The target is an aspartyl-phosphate phosphatase of the Spo0E family, from Bacillus.

Target sequence: MLMAKLNDLIENKKLKLVELVKKHGFSHTKVLHLSQEIDKLINKYMIIKKEPYNSRVQSEQIHKINKENNLII

Starting antibody Fv, numbered sequentially along its heavy (H:) and light (L:) chains, with target residues left unprefixed: VH: EVHLLESGGNLVQPGGSLRLSCAASGFIIDLAGMSWVRQAPGKGLEWVSGVHSLNDGTDYADAVKGRFTITRDNSKNTLYLQMNSLRAEDTAIYYCAKSEILGSFDGFDSWGQGTLVTVSS VL: DIQMTQSPSSLSASVGDRVTITCQASQDIKDDLAWYQQKPGKAPELRIYDADTLHTGVPSRFSGSGSGTDFTFTISSLQPEDIATYYCQQDYNAPWTFGPGTKVDIK

A model of the two together, with the target as the first chain:
């Protein structure tokens, strides 16, 4: 849910950036601000994507430790 | 669904201070451009202040520079306007407004119902 | 700062009439112009952005045109629910200035 909404937001803003560049040129402050906003959103997306993976890896490590310590029957 | 609710409008004497709040729901306030727009009784709309998405800076109308401060509390999903050194000409309904970016991705596409500030002696 | 003017300041028309409002900017703003409708006692609502693009859910009787400094807002067939004050707003550069408004009424 959150990842899909964030991805949709990023893609919509990329489409708007193309439009703004066409209308205003690369040097307009609106183009700069939107480009910087997109970069920050992509960074948030990558951080969120890694957080679930890191938690899963930690859970798998805990499971392996428990299996070794708690009897494999 | 996007919803904006302003509060904190009151009667205050000239030279006084007031803080307005705008509680947002249905979107993440840090990901939007947010502005305050005011309307004096019987007059038109006047943009007051705005903050860019992702905390990328603030802008102020000349009439309020040095007296008003816009801030955003992302943990409460709330926009604030601190108004100091209030003058009679600051009397207005103050609206909270949302844009995709500050100043013109799709205009101000969502507005609150406003909160009345009256500066009178 | 970019100054915005509107014409006329007010008008009255009959249901079904074509209504035209103009807006002028003090400098070239490309198509960075929005139109808002404000009904009495209510907050403004976005109708048109980027000079000619209808906001989602806006009836097709509303339209906008123009670029540069001269812009037009049109209601092709005025309806009773269109009684409001209409504002243009430039969003080319801060401060994001509004026009003085045009009051539209029914005869």
């Amino acid at each position: 849910m959150l990842m899909a909404k964030l991805n949709d937001l990023i893609e919509n803003k990329k489409l708007k950036l193309v439009e703004l560049v066409k209308k205003h040129g690369f040097s307009h402050t609106k183009v700069l601000h939107l480009s910087q906003e997109i970069d920050k959103l992509i960074n948030k997306y990558m951080i969120i994507k890694k957080e679930p993976y890191n938690s899963r890896v930690q859970s798998e490590q805990i499971h392996k430790i428990n299996k070794e310590n708690n009897l494999i029957i | 669904e996007v919803h904006l609710l302003e509060s904190g409008g009151n009667l205050v004497q000239p030279g006084g201070s007031l803080r307005l709040s705008c509680a947002a729901s249905g979107f993440i306030i840090d990901l939007a451009g947010m502005s305050w727009v005011r309307q004096a009784p019987g007059k038109g709309l006047e943009w007051v202040s705005g903050v860019h998405s992702l905390n990328d800076g603030t802008d102020y109308a000349d009439a309020v520079k040095g007296r008003f401060t816009i801030t955003r509390d992302n943990s409460k999903n709330t926009l604030y306007l601190q108004m100091n050194s209030l003058r009679a000409e600051d009397t207005a309904i103050y609206y909270c407004a949302k844009s995709e970016i500050l100043g013109s991705f799709d205009g101000f596409d969502s507005w609150g119902q406003g909160t009345l500030v009256t500066v009178s002696s | 700062d970019i100054q915005m003017t509107q014409s006329p300041s007010s008008l009255s028309a009959s249901v079904g009439d074509r209504v035209t409002i103009t807006c002028q900017a003090s400098q070239d703003i490309k198509d960075d112009l929005a139109w808002y409708q404000q009904k009495p006692g209510k907050a403004p609502e976005l109708r048109i952005y980027d000079a000619d693009t209808l906001h989602t859910g806006v009836p097709s009787r509303f339209s906008g045109s123009g670029s540069g400094t001269d812009f037009t807002f049109t209601i092709s067939s005025l309806q009773p629910e269109d009684i409001a004050t209409y504002y243009c707003q430039q969003d080319y550069n801060a401060p994001w200035t509004f026009g003085p408004g045009t009051k539209v009424d029914i005869k």

All structures and binding effects described here are predicted by computation, not measured.

## Trial 1: L:Tyr92

What does glutamate in place of L:Tyr92, in CDR-L3, do? It is predicted to diminish binding. The tyrosine rests against the target's His24 and His28, and a flexible, charged side chain probably cannot replace its ring. The variant has no reliable modelled position to confirm this.

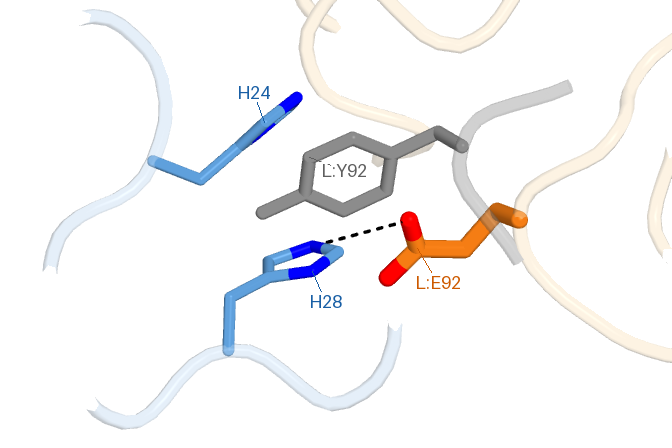
Glutamate (orange) in place of L:Tyr92 (gray), with the target's His24 and His28 (blue). Dashes in these pictures mark polar contacts in a single prediction; only those that persist from model to model count as bonds in the text.

## Trial 2: H:His52

How about asparagine in place of H:His52, in CDR-H2? Computed binding goes down. The histidine lies against His33. Where asparagine sits is uncertain, but its small amide likely offers that ring less surface.

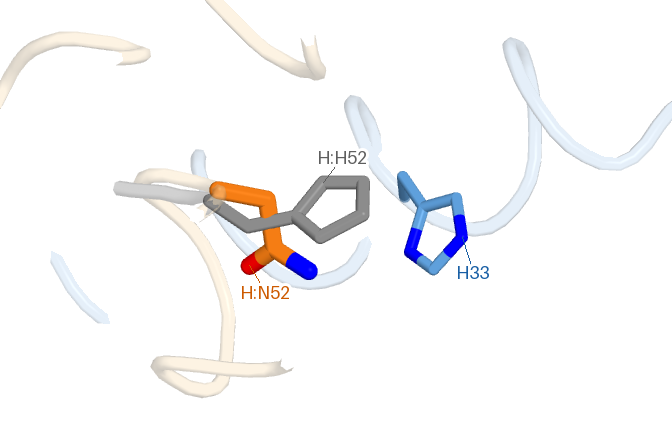
Asparagine in place of H:His52, overlaid on the earlier pose, beside His33.

## Trial 3: H:Ser104

What follows from arginine in place of H:Ser104, in CDR-H3? The variant is less likely to bind, by the model. Serine only grazes the target's Lys30. A long, positive side chain might crowd or repel that lysine, though the new complex is too uncertain to tell.

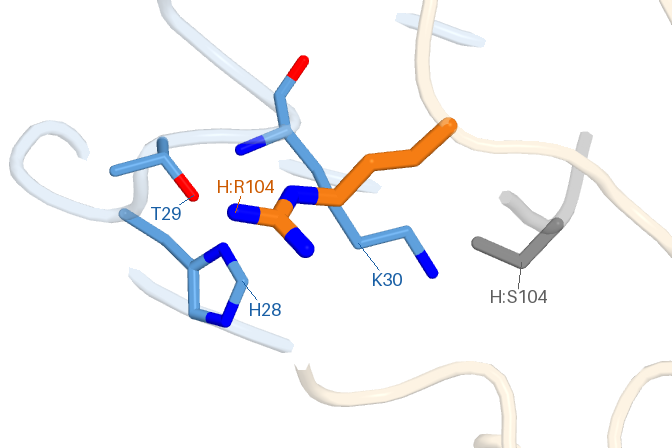
Arginine in place of H:Ser104, overlaid on the earlier pose, with His28, Thr29 and Lys30.

## Trial 4: L:Asn93

Does serine in place of L:Asn93, in CDR-L3, make a difference? Computed binding stays about level, and the mutation is not kept. Asparagine merely brushes His28 and Thr29, so there may be little to lose. Serine's contacts are unresolved.

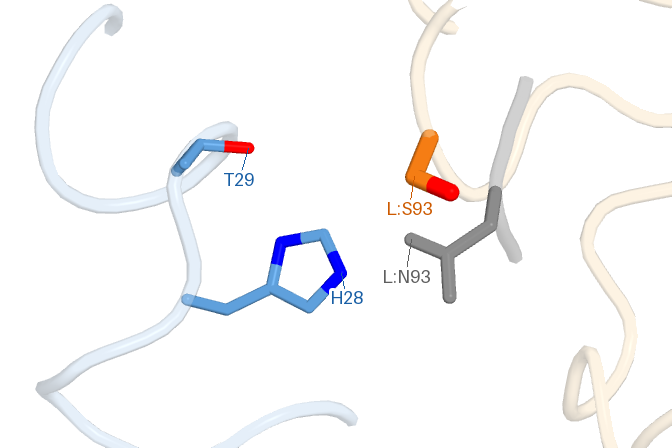
Serine in place of L:Asn93, with His28 and Thr29.

## Trial 5: H:Asp30 and H:Phe105

What about tyrosine in place of both H:Asp30, in CDR-H1, and H:Phe105, in CDR-H3? Predicted binding is much the same, so neither is kept. The aspartate has no lasting target contact and the phenylalanine only skims Lys16, suggesting both are peripheral. The model cannot place the tyrosines with confidence.

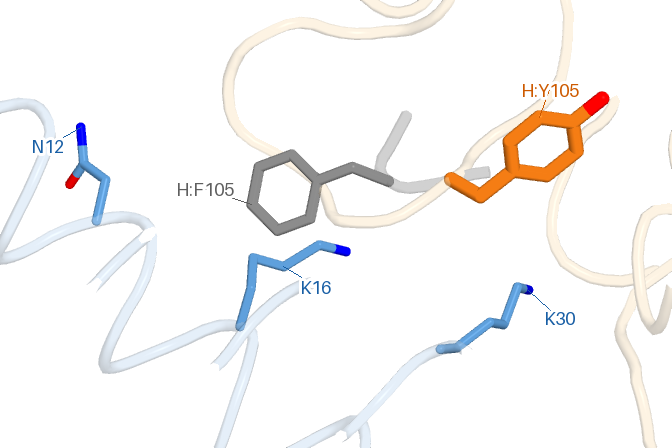
Tyrosine in place of H:Phe105, with Asn12, Lys16 and Lys30.

## Trial 6: H:Asp30

And proline in place of H:Asp30, alone? This design is predicted to bind more weakly. Contacts do not explain it: aspartate has no steady ones, and proline's are unknown. Since tyrosine appeared tolerable in the previous pair, proline's backbone constraint may be distorting the loop.

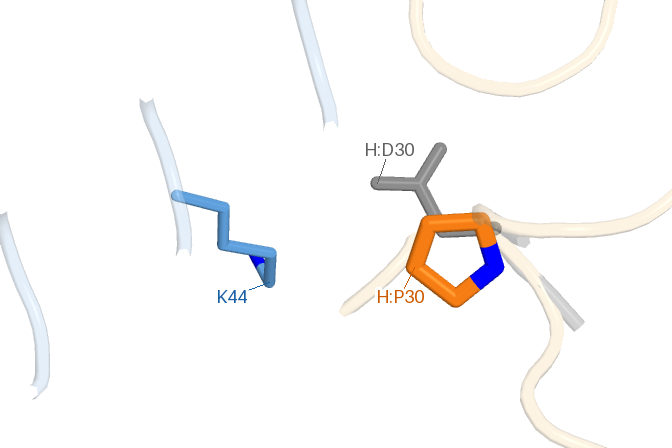
Proline in place of H:Asp30, with Lys44.

## Trial 7: L:Tyr92

How does aspartate fare in place of L:Tyr92? Computed binding goes down, with no dependable picture of the complex. Both acids now fall short of tyrosine, which suggests that His24 and His28 prefer a broad, uncharged ring to lean on.

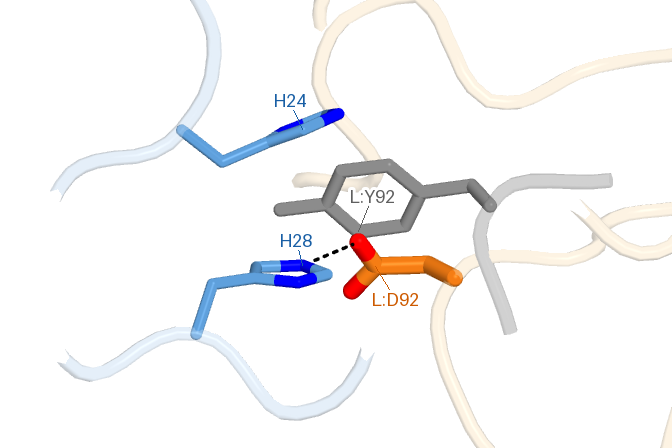
Aspartate in place of L:Tyr92, with His24 and His28.

## Trial 8: H:Ser53 and L:Asp50

What happens with isoleucine in place of both H:Ser53, in CDR-H2, and L:Asp50, in CDR-L2? Predicted binding hardly changes, and the starting Fv remains the best design so far. Serine hydrogen-bonds to Glu37, while aspartate forms salt bridges with Lys16 and Lys23 but sits near the like-charged Glu19. Isoleucine can make none of those bonds. Relief from repulsion or new packing might compensate, but the arrangement is uncertain and the mutations' effects cannot be separated.

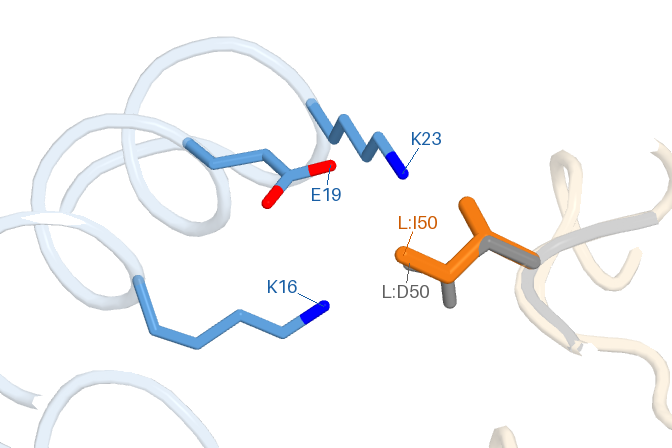
Isoleucine in place of L:Asp50, overlaid on the earlier pose, with Lys16, Glu19 and Lys23.

## Trial 9: H:Leu102

What does glutamine in place of H:Leu102, in CDR-H3, do? It is predicted to boost binding and is carried forward. Leucine has no steady partner, whereas glutamine lightly touches Leu9, Asn12, Lys13 and Lys16. An amide plausibly suits this largely polar helical face. Changes elsewhere may also contribute: H:Ile28 now meets Asn70, and L:Asp50 is no longer close to Glu19.

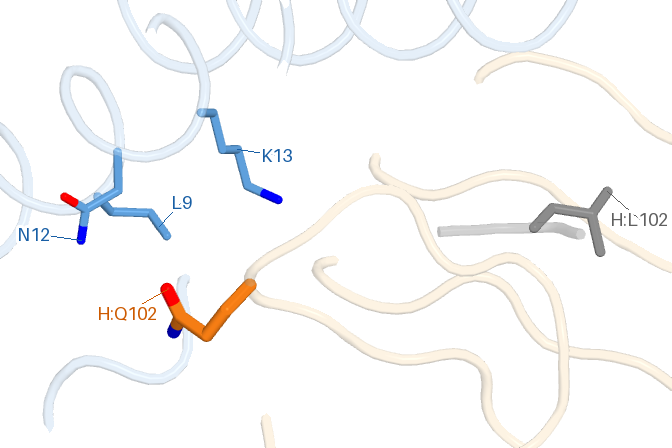
Glutamine in place of H:Leu102, with the earlier binder overlaid on the new pose, beside Leu9, Asn12 and Lys13.

## Trial 10: H:Asp56

How about phenylalanine in place of H:Asp56, in CDR-H2? Compared with the best design so far, it is predicted to bind more weakly. Aspartate sits against Gln36 and forms a salt bridge with Lys40. The ring's position is unclear, but it cannot supply that charge pairing, which is the likely cost.

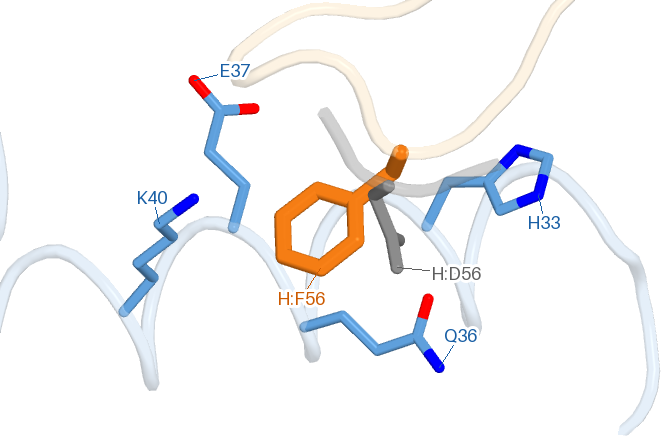
Phenylalanine in place of H:Asp56, with His33, Gln36, Glu37 and Lys40.

## Trial 11: H:His52

What comes of tryptophan in place of H:His52? Computed binding goes up, making this the best design so far. Histidine packed only against His33; tryptophan spreads over Thr29, Lys30 and His33 and hydrogen-bonds to His33. Nearby, H:Asn55 gains hydrogen bonds to His33 and Gln36, although L:Asp32 loses a salt bridge with Lys23. The rising order of asparagine, histidine and tryptophan suggests that this site rewards aromatic surface.

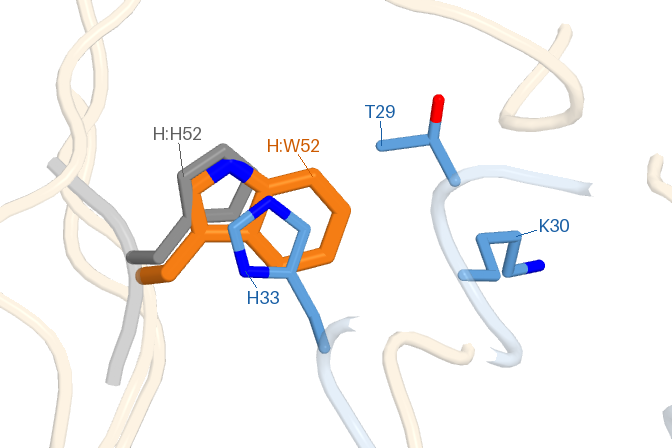
Tryptophan in place of H:His52, with Thr29, Lys30 and His33.

## Trial 12: H:Phe27 and H:Leu54

What if tyrosine goes in place of both H:Phe27, in CDR-H1, and H:Leu54, in CDR-H2? Together they are predicted to diminish binding. H:Tyr27 loses phenylalanine's faint touch on Asn70. H:Tyr54 keeps leucine's packing against Glu37 and Leu41 but loses the backbone hydrogen bond to Lys40, and H:Asn55 lets go of His33 and Gln36. The bulkier ring may shift CDR-H2, though neither mutation is tested alone.

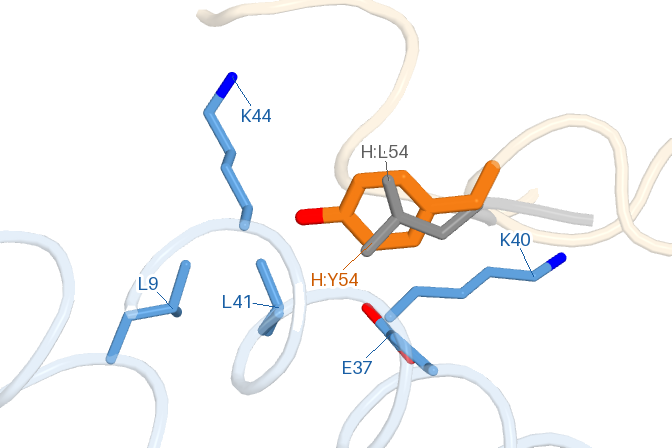
Tyrosine in place of H:Leu54, with Glu37, Lys40 and Leu41.

## Trial 13: H:Ile28

How does valine fare in place of H:Ile28, in CDR-H1? By the model, binding is about as likely as before, and isoleucine stays. In the best design so far, isoleucine nestles against Ile65 and Leu71, while valine meets Asn69 and Leu71. Either branched, nonpolar side chain seems adequate for this C-terminal stretch.

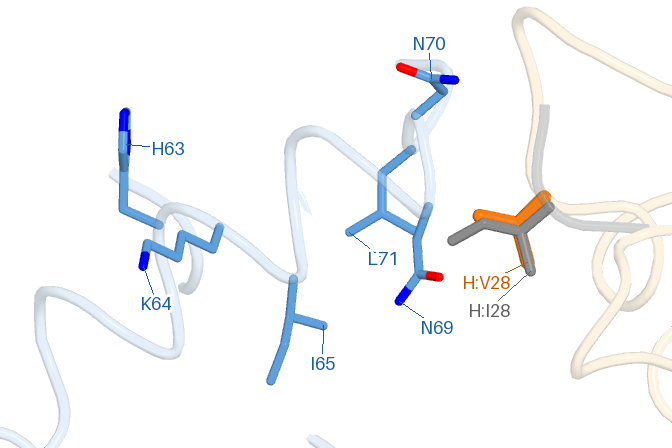
Valine in place of H:Ile28, with Ile65, Asn69 and Leu71.

## Trial 14: H:Ile28 again

And arginine in place of H:Ile28? The design is less likely to bind, by the model. Packing against Ile65 and Leu71 disappears, and arginine's positive charge lands near Lys44. Lost nonpolar contact and repulsion probably outweigh the salt bridge that L:Asp32 regains with Lys23.

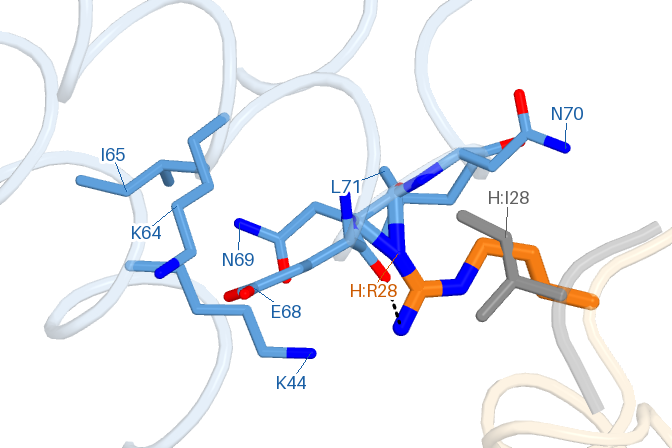
Arginine in place of H:Ile28, with Lys44, Ile65 and Leu71.

## Trial 15: H:Gly103

What follows from tyrosine in place of H:Gly103, in CDR-H3? This variant is predicted to bind more tightly, and the mutation is kept. Glycine's backbone hydrogen bond to Lys13 gives way to a tyrosine that lies against Asn12 and Lys16 and hydrogen-bonds to Asn12. Meanwhile H:Ser104 takes up a hydrogen bond to Lys13. The gain plausibly comes from covering more of the helix while Lys13 retains a partner.

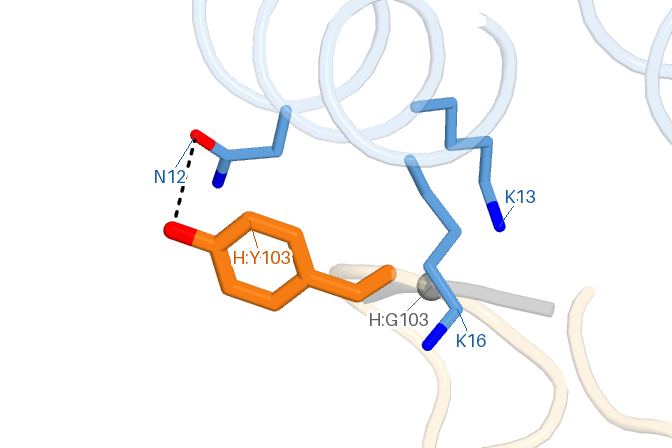
Tyrosine in place of H:Gly103, with Asn12, Lys13 and Lys16.

## Trial 16: H:Ile28 and H:Ser53

What about threonine in place of H:Ile28, together with alanine in place of H:Ser53? Computed binding goes up, and both are kept. Threonine preserves the packing against Leu71 and hydrogen-bonds to the backbone of Asn70 and Ile72, while its own backbone pairs with that of Ile72. Branched like valine but bearing a hydroxyl, it seems suited to a tail offering both nonpolar side chains and exposed backbone. Alanine trades serine's hydrogen bond to Glu37 for simple packing. Neither mutation can be credited alone.

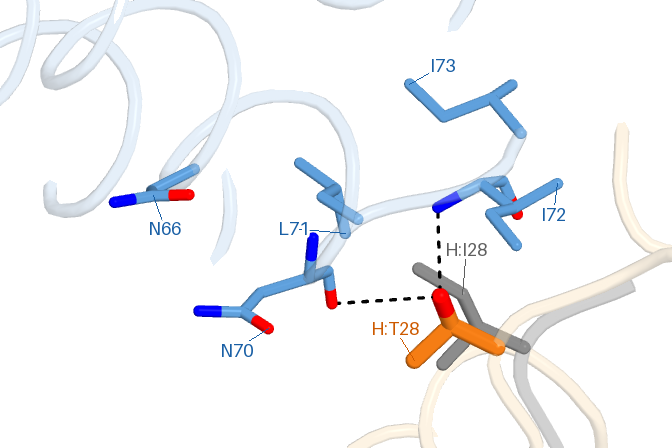
Threonine in place of H:Ile28, with Asn70, Leu71 and Ile72.

## The resulting design

The best design overall carries H:Thr28, H:Trp52, H:Ala53, H:Gln102 and H:Tyr103, with the light chain unchanged. By the model, it is far more likely to bind than the starting Fv, and its interface is confidently predicted.

Final sequence: VH: EVHLLESGGNLVQPGGSLRLSCAASGFTIDLAGMSWVRQAPGKGLEWVSGVWALNDGTDYADAVKGRFTITRDNSKNTLYLQMNSLRAEDTAIYYCAKSEIQYSFDGFDSWGQGTLVTVSS VL: DIQMTQSPSSLSASVGDRVTITCQASQDIKDDLAWYQQKPGKAPELRIYDADTLHTGVPSRFSGSGSGTDFTFTISSLQPEDIATYYCQQDYNAPWTFGPGTKVDIK

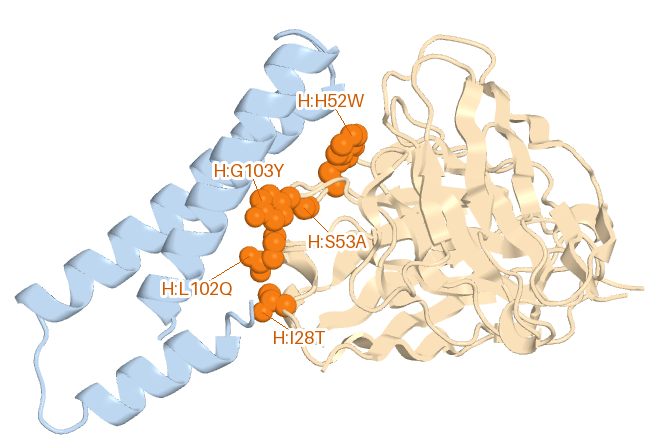
The whole final complex, with the target pale blue, the binder pale orange and the mutated side chains as orange spheres.

## What does this target want?

Around Thr29 and His33, the predictions favor a large aromatic residue, H:Trp52, supported by hydrogen bonds from H:Asn55 and by H:Ala53 and H:Leu54 packing against Glu37. Along the helix bearing Asn12 and Lys13, they favor neutral side chains able to hydrogen-bond: H:Gln102, H:Tyr103 and H:Ser104, although the glutamine is not among the main final contacts. At the target's tail they favor the small, branched H:Thr28, tested only alongside H:Ala53, with H:Leu31 resting on Leu71 and Ile73.

On the light chain, the modelled interface rests on the ring of L:Tyr92 against His24 and His28, and on acids facing lysines. L:Asp31 pairs with Lys23, L:Asp32 with Lys30, and L:Asp50 with Lys16, though L:Asp50 again lies near Glu19 and may be replaceable.

The predictions disfavor acids in place of L:Tyr92, a small amide at H:52, arginine at H:28 or H:104 near target lysines, proline at H:30, phenylalanine in place of H:Asp56, and the paired tyrosines at H:27 and H:54.